# Antibody Fv variants against a Ras-associating domain-containing protein

The target was a Ras-associating domain-containing protein from Ecdysozoa.

Target sequence: MELKVYVDNLPRLISGINRRTTCQEVIYALAHATGKTGRFVLVEKWRTSERSLAPHDKPLELLLKWGEYAQDVQFVLRCLGEHRAPSRASDETNDVPGAGGSAF

Starting Fv, numbered sequentially along each chain: VH: QVQLVQSGGEVKKPGASVKVSCKASGYTSTNYAISWVRQAPGQGLEWMGWIYVAYGISNYEQKFQGRVTMTTDTSTGTAYMELRSLTSDDTAVYYCARRIIERTSPDEDTMTVVWGQGTTVTVSS VL: DIQLTQSPDSLAVSLGERATINCKSSQSLYDSRIKKEVLAWYQQKPGQPPKLLIYWASNRASGVPDRFSGSGSGTDFTLTISSLQAEDVAVYYCQQNAGVTSTFGGGTKVDIK

Predicted starting complex, target first:
Amino acid sequence: MELKVYVDNLPRLISGINRRTTCQEVIYALAHATGKTGRFVLVEKWRTSERSLAPHDKPLELLLKWGEYAQDVQFVLRCLGEHRAPSRASDETNDVPGAGGSAF
Amino acid sequence: QVQLVQSGGEVKKPGASVKVSCKASGYTSTNYAISWVRQAPGQGLEWMGWIYVAYGISNYEQKFQGRVTMTTDTSTGTAYMELRSLTSDDTAVYYCARRIIERTSPDEDTMTVVWGQGTTVTVSS
Amino acid sequence: DIQLTQSPDSLAVSLGERATINCKSSQSLYDSRIKKEVLAWYQQKPGQPPKLLIYWASNRASGVPDRFSGSGSGTDFTLTISSLQAEDVAVYYCQQNAGVTSTFGGGTKVDIK
């Protein structure tokens, strides 16, 4: 099974995925394949709407939850930087999550 | 232009299985979902499940869990719904359907829904 | 599972008068991913597949007359036919796609009084 993820606006295909594959595993595969270092998050985009995904989210389960809207869903790898905390505001107060990406 | 063409009607005995096909034409991508909906005579619409064609992953309505299997053949653009252990309560018209969302202007999306013509399944002894 | 309850089960309305159909869901239908109320309305005539009238609670589908309008948010939704025409005699269904599964309302039969 192949999942499409955009890295620097270019599509990349990740093979060997299944329904239990996590965002963290996808990020590790992409970081290895592209040689990128730093902290990363996967972003789920539909049209102009975006949200950052948690490391334990499962991309194929998310597509299933999208239902009939899934055809316009894109996954994007975003760099949060090679240094510490993500740039999200204080609304992440009891959060895993505005910075929910995996570090490399 | 997307069309959904379903297989012909079937007559089945209780305890048998039925497999209904739904072929998409006028579209080359597998990046979409197909829903299955049935309607017993004189009754309302009943959603059975859907399948995301590209990955072959699906969700089923609880009442059909264990009796239904939805599959795809991406080489032909065909979706299948198989319903097992049929009873007379499964007599219905079975539809496949697909939502299409298109950007019609820079800030506007519109939706259409394409329905198959329906497949009548009759379960009688 | 998200349940939809339509009311009334049937109604009769004089030609040219307003018809109002309600759909109530057991949970909010707002989907923050798409920022829409994920509720659709369909018209179905005998022997035909359903026809989409309204999507995302209030958007009229292409080719649907402007006498059809949808409104509501959260759990309470309404389909209004502002001036009933003879060709509007049909069964009307709401459908939600906000959950991991979809559901239809039980339907509302609309007749001319």

All structures and binding outcomes here were computed, not measured.

## Heavy-chain W50K and D109G

Heavy-chain Trp50 lay against target Leu64 and Gly67, and Asp109 formed a salt bridge with target Arg47. Replacing both was predicted to be deleterious. Lys50 kept contact with Leu64 and hydrogen-bonded to its backbone, but Gly109 only grazed Arg47. Losing either the broad ring or the charge pair could explain this.

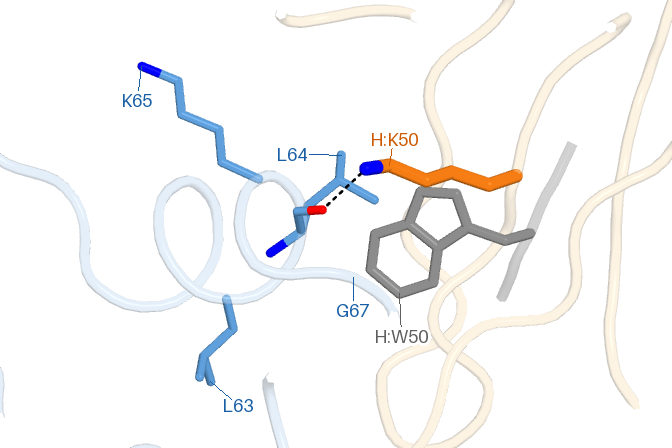
Heavy-chain W50K near target Leu64 and Gly67, with the old side chain gray, the new one orange and target residues blue. Here and below, any dashes link polar atoms that lie close in one sampled model; some don't hold up in repeat predictions, and the text doesn't count them.

## Heavy-chain R99G and light-chain G99E

Heavy-chain Arg99 paired with target Glu68, while light-chain Gly99 brushed target Lys65. The calculation rated this mutant neutral, so the starting design remained the running best. The salt bridge disappeared, and light-chain Glu99 found no lasting partner. The contacts did not explain the tolerance.

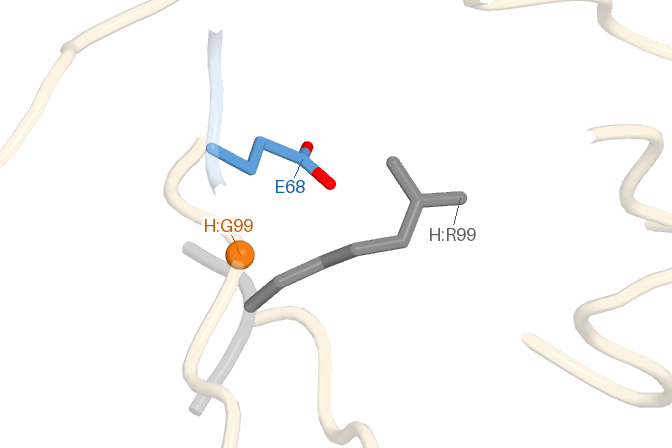
Heavy-chain R99G beside target Glu68.

## Heavy-chain Y55L and R98E

Heavy-chain Tyr55, in CDR-H2, covered target Met1, Glu2, Leu60 and Leu63 and hydrogen-bonded to the Glu2 backbone. Arg98 scarcely reached target Gln71. Together, the changes were expected to hurt. Leu55 only skimmed the patch, which probably needed a larger, flatter side chain, although the charge reversal at 98 may also have mattered.

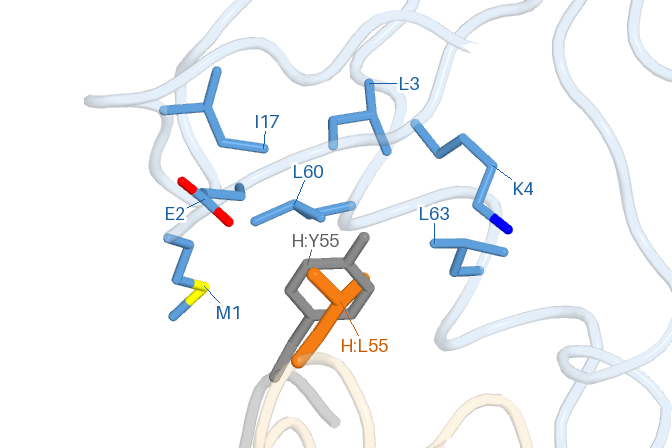
Heavy-chain Y55L near target Met1, Glu2, Leu60 and Leu63.

## Light-chain R33K and K36R

In CDR-L1, light-chain Arg33 rested on target Trp66 and hydrogen-bonded to target Ser49 and the Lys65 backbone. Lys36 had no stable target contact. The calculation favored this mutant, which became the running best.

Lys33 kept Trp66 and its own backbone bond to Ser49 but lost the Lys65 bond, and Arg36 lightly touched target Trp46. Elsewhere, heavy-chain Ile57 met target Arg19, and Asn59 bonded to the target Leu64 backbone. The gain may have reflected a small resettling of the interface.

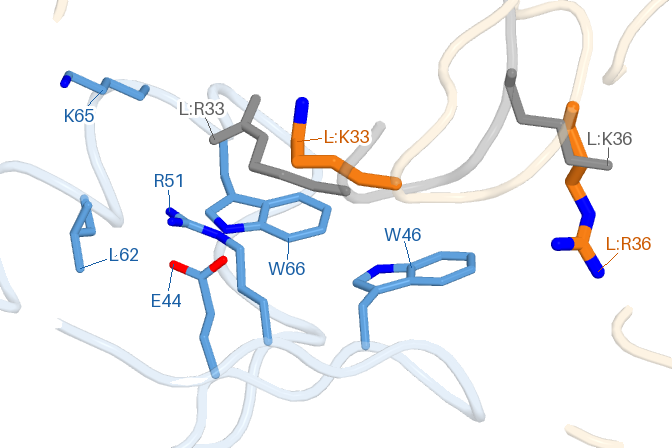
Light-chain R33K and K36R near target Trp46, Lys65 and Trp66.

## Heavy-chain W50T and Y52N, light-chain V100A

Heavy-chain Trp50 and Tyr52 together covered target Leu63, Leu64, Gly67, Glu68, Ala70 and Gln71. Light-chain Val100 sat loosely near target Lys65. Shrinking all three was predicted to be deleterious. Thr50 retained only Glu68, and Asn52 hardly reached Ala70. Ala100 gained a backbone bond with Lys65, apparently too little to offset the lost aromatic surface.

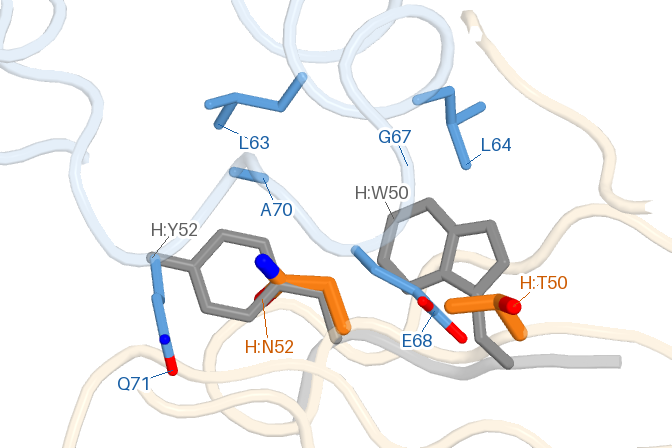
Heavy-chain W50T and Y52N near target Leu64, Gly67, Glu68 and Ala70.

## Heavy-chain I101H and E102W, light-chain I34W

Heavy-chain Ile101, in CDR-H3, contacted target Arg47, Tyr69 and Asp72, while Glu102 grazed Arg47. Light-chain Ile34 nestled among target Trp46, Trp66 and Tyr69. This mutant was strongly disfavored by the calculation. No reliable binding arrangement emerged, so the new contacts could not be assessed. Crowding by the added rings was one possible cause.

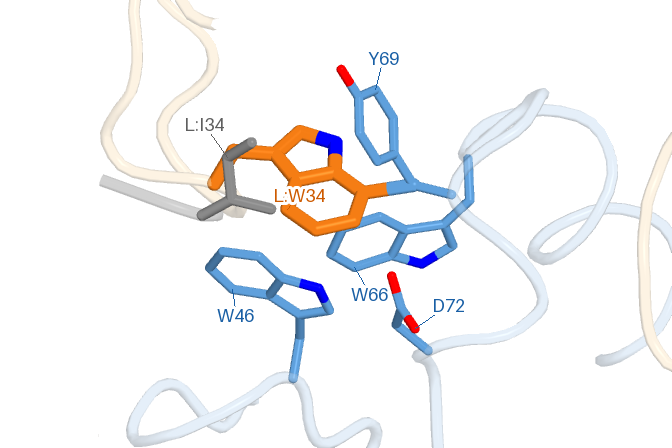
Light-chain I34W near target Trp46, Trp66 and Tyr69.

## Heavy-chain A33V and Y55F

Heavy-chain Ala33, in CDR-H1, held target Gln71 through a backbone hydrogen bond, and Tyr55 lay on target Met1, Leu3, Leu60 and Leu63. The pair of changes was predicted to be beneficial and was carried forward. Val33 preserved the bond and added packing against target Glu68 and Gln71, plausibly filling spare room. Phe55 still covered most of the nonpolar patch, suggesting that the hydroxyl was dispensable.

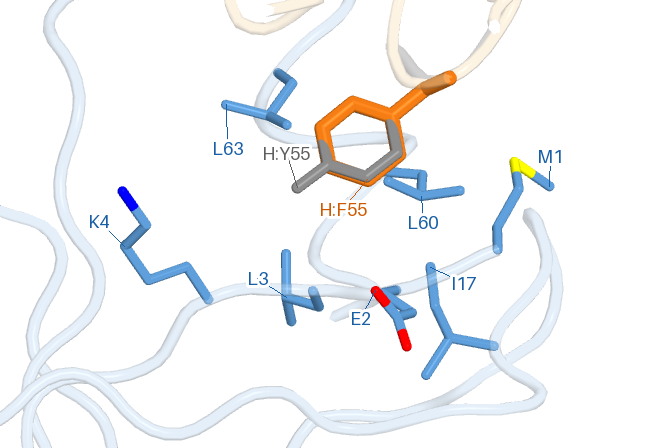
Heavy-chain Y55F near target Met1, Leu3, Leu60 and Leu63.

## Heavy-chain R99T and light-chain W56V

Heavy-chain Arg99 now engaged target Glu68, Tyr69 and Gln71. Light-chain Trp56, in CDR-L2, leaned on target Trp46 and Tyr69 and hydrogen-bonded to the latter. These changes were expected to hurt badly. Thr99 bonded to Glu68, but Val56 nearly lost Tyr69, the binder shifted, and heavy-chain Val33 lost its contacts. Since removing Arg99 had been tolerated earlier, the missing tryptophan was a reasonable suspect.

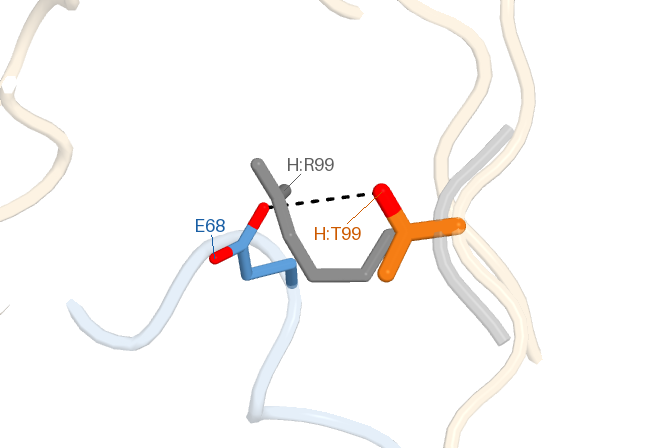
Heavy-chain R99T beside target Glu68, with the old binder laid onto the new pose.

## Heavy-chain R103K and light-chain I34Y

Heavy-chain Arg103 made only glancing contact with target Arg47, and light-chain Ile34 sat against target Trp46, Trp66 and Tyr69. Compared with the running best, the mutant was predicted to be highly deleterious. Lys103 had no persistent partner. Tyr34 kept the aromatic neighbors and bonded to the Trp66 backbone, but light-chain Lys33 lost its bond to target Ser49. A bulky ring at 34 may have displaced the loop, though neither ring was tried alone.

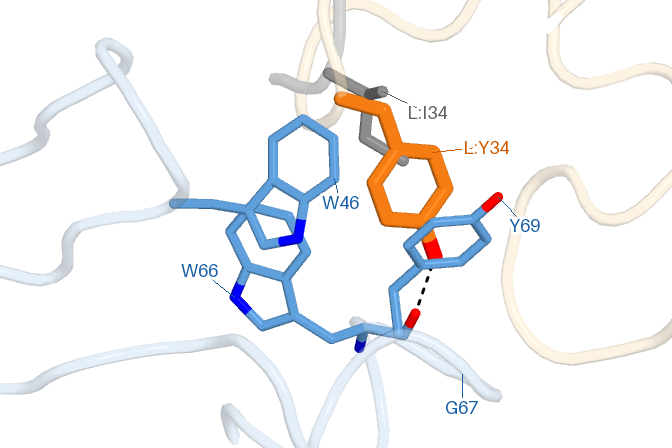
Light-chain I34Y near target Trp46, Trp66 and Tyr69.

## Heavy-chain Y32F and I101S, light-chain V100I

Heavy-chain Tyr32 brushed target Gln71, while Ile101 contacted target Arg47, Tyr69 and Asp72, with a backbone bond to Arg47. Light-chain Val100 hovered near target Leu64, Lys65 and Gly67. The calculation favored the combination, making it the running best.

Phe32 remained peripheral, Ser101 gave up most contact, and the longer Ile100 settled against Lys65. Heavy-chain Arg103 now lay along Arg47, and Asp107 hydrogen-bonded to target Thr48. A smaller residue at 101 may have let CDR-H3 reseat, but no single change could be credited.

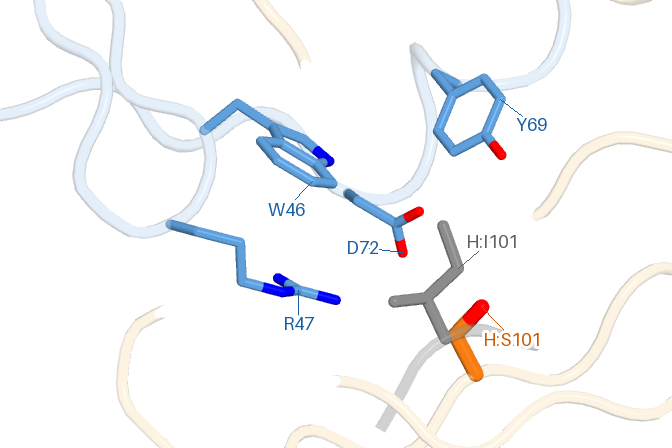
Heavy-chain I101S near target Arg47, Tyr69 and Asp72.

## Heavy-chain S58V and R99L

Heavy-chain Ser58 was marginal to target Leu64. Arg99 now formed a salt bridge with target Asp72, hydrogen-bonded to Glu68 and Gln71, and rested on Tyr69. The mutant was expected to hurt considerably. Val58 stayed marginal, and Leu99 touched Glu68 and Tyr69 without any polar bonds. Heavy-chain Trp47 also lost its bond to Glu68. Arg99 may have mattered more in this background than in the starting design.

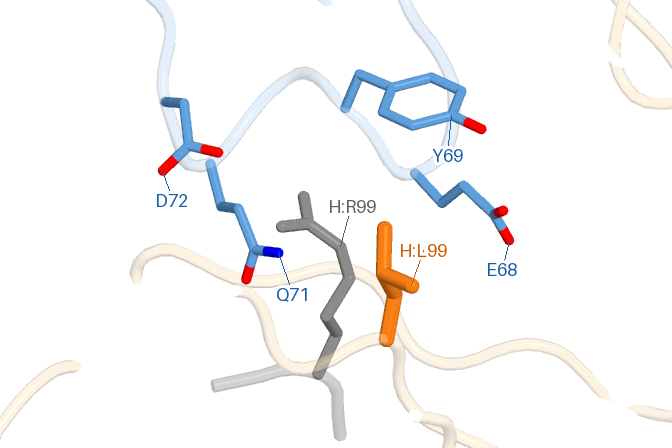
Heavy-chain R99L near target Glu68, Tyr69, Gln71 and Asp72.

## Heavy-chain R103K and D109E, light-chain N97R

Heavy-chain Arg103 and Asp109 both met target Arg47, the latter through a salt bridge. Light-chain Asn97, in CDR-L3, hydrogen-bonded to target Glu68. The calculation disfavored these changes. Glu109 kept the bridge and Arg97 formed another with Glu68, but Lys103 disengaged and the bonds to target Thr48 and Ser49 vanished. The added charge pair apparently did not compensate.

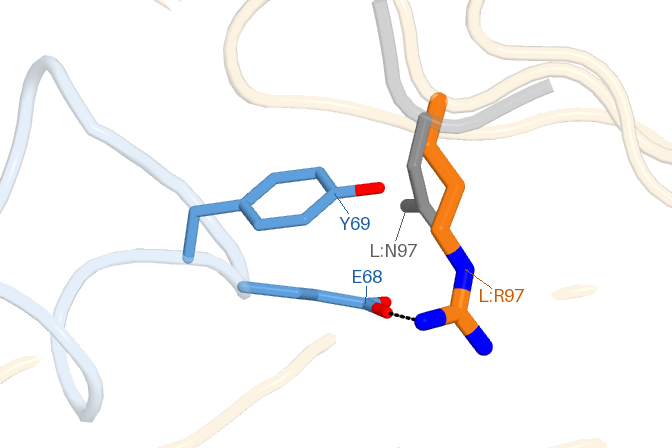
Light-chain N97R near target Glu68 and Tyr69.

## Heavy-chain F55Y and light-chain N97Q

Heavy-chain Phe55 spanned target Met1, Glu2, Leu3, Ile17, Leu60 and Leu63, while light-chain Asn97 bonded to target Glu68. This mutant was predicted to be neutral and was not kept. Tyr55 covered the core of the patch, and Gln97 maintained the bond. Either ring and either amide seemed adequate, hinting that A33V had driven the earlier gain alongside Y55F.

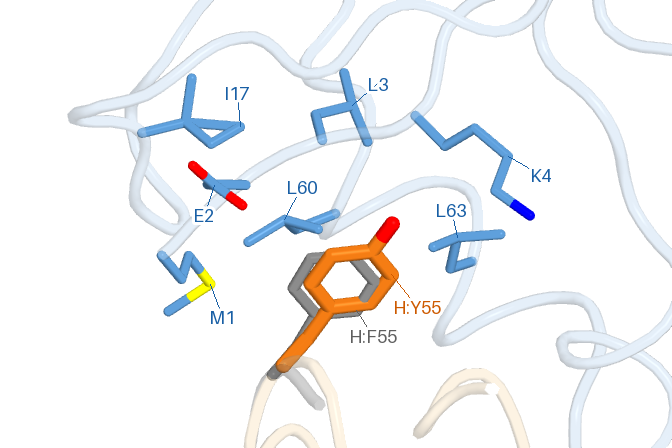
Heavy-chain F55Y near target Met1, Leu3, Leu60 and Leu63.

## Heavy-chain W50T and I57F

Heavy-chain Trp50 rested on target Leu64, Gly67 and Glu68, and Ile57 on target Arg19, Leu63 and Leu64. The changes were strongly disfavored by the calculation. Phe57 traded Leu63 for Leu60, while Thr50 scarcely touched Glu68 and heavy-chain Trp47 lost its bond there. Every mutant lacking Trp50 had now fared worse, suggesting that its ring mattered, although other changes always accompanied its loss.

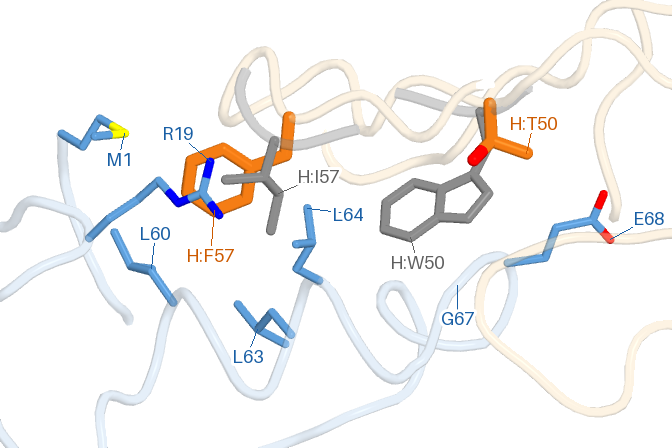
Heavy-chain I57F and W50T near target Arg19, Leu60, Leu64 and Glu68.

## Heavy-chain F32H and S35N

Heavy-chain Phe32 grazed target Gln71, and Ser35 hydrogen-bonded to target Glu68. The prediction for this pair was severely deleterious. His32 remained peripheral, but Asn35 failed to keep the bond, and heavy-chain Trp47 and Trp50 also lost Glu68. The larger amide probably disturbed a closely fitted site.

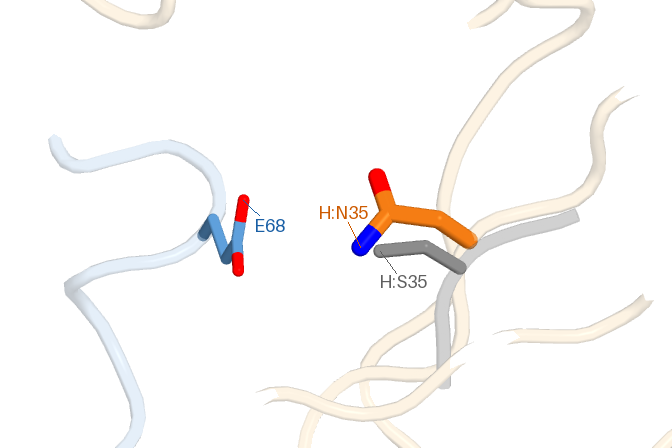
Heavy-chain S35N beside target Glu68.

## Heavy-chain S35R and N59D

Heavy-chain Ser35 bonded to target Glu68, while Asn59 lightly touched target Leu64. This mutant was expected to hurt. Arg35 made a salt bridge with Glu68, and Asp59 had no steady partner. Heavy-chain Trp47 and Trp50 again lost Glu68, suggesting that even a complementary charge did not make up for outgrowing serine.

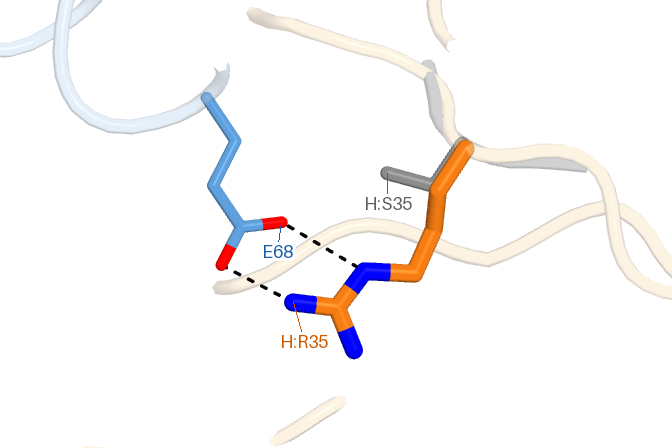
Heavy-chain S35R beside target Glu68.

## Heavy-chain V33H and A54Y

Heavy-chain Val33 lay against target Glu68 and bonded through its backbone to target Gln71. Ala54 just reached target Met1. The calculation heavily disfavored the mutant. His33 bonded to the target Gly67 backbone instead, and Tyr54 only brushed target Glu2. The binder shifted, and heavy-chain Trp47 and Trp50 lost Glu68, possibly because histidine overfilled the space that valine had fitted.

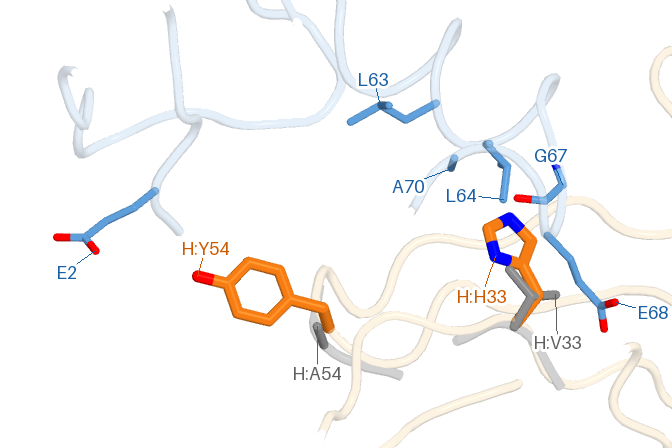
Heavy-chain V33H and A54Y near target Glu2, Gly67 and Glu68, with the old binder laid onto the new pose.

## The final design and what the predictions favored

The best design carried heavy-chain Y32F, A33V, Y55F and I101S with light-chain R33K, K36R and V100I. It was strongly favored over the start, and its interface was predicted with confidence.

Final sequence: VH: QVQLVQSGGEVKKPGASVKVSCKASGYTSTNFVISWVRQAPGQGLEWMGWIYVAFGISNYEQKFQGRVTMTTDTSTGTAYMELRSLTSDDTAVYYCARRISERTSPDEDTMTVVWGQGTTVTVSS VL: DIQLTQSPDSLAVSLGERATINCKSSQSLYDSKIKREVLAWYQQKPGQPPKLLIYWASNRASGVPDRFSGSGSGTDFTLTISSLQAEDVAVYYCQQNAGITSTFGGGTKVDIK

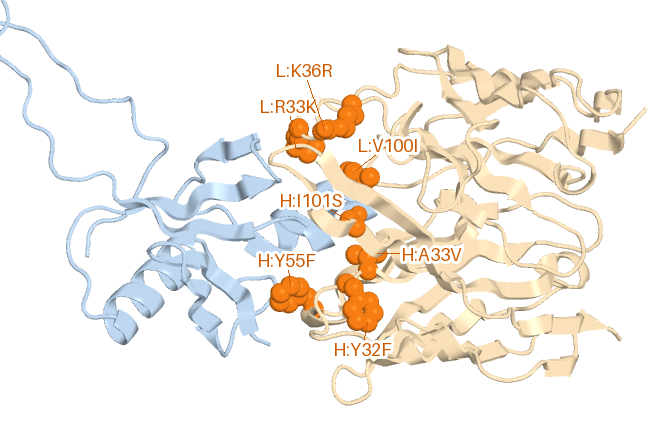
The final complex, with the target pale blue, the binder pale orange and side chains that differ from the start as orange spheres.

Around target Glu68, the predictions favored closely fitted hydrogen-bond donors: heavy-chain Ser35 and Trp47, and an amide at light-chain 97, with compact heavy-chain Val33 alongside. The neighboring nonpolar surface suited heavy-chain Trp50, Tyr52 and Ile57, plus Phe or Tyr at 55 over target Met1, Leu60 and Leu63.

Target Trp46 and Tyr69 were best met by aliphatic light-chain Ile34 and aromatic Trp56, with light-chain Lys33 on target Trp66 and Ile100 on target Lys65. In CDR-H3, the favored design paired heavy-chain Arg99 with target Asp72, Asp109 with target Arg47 and Asp107 with target Thr48, keeping Arg103 and a small residue at 101.

The predictions argued against removing the interface aromatics, placing rings at light-chain 34 or heavy-chain 33, enlarging heavy-chain Ser35, and adding arginines aimed at Glu68. Because changes were always tried together, these position-by-position preferences remained inferences.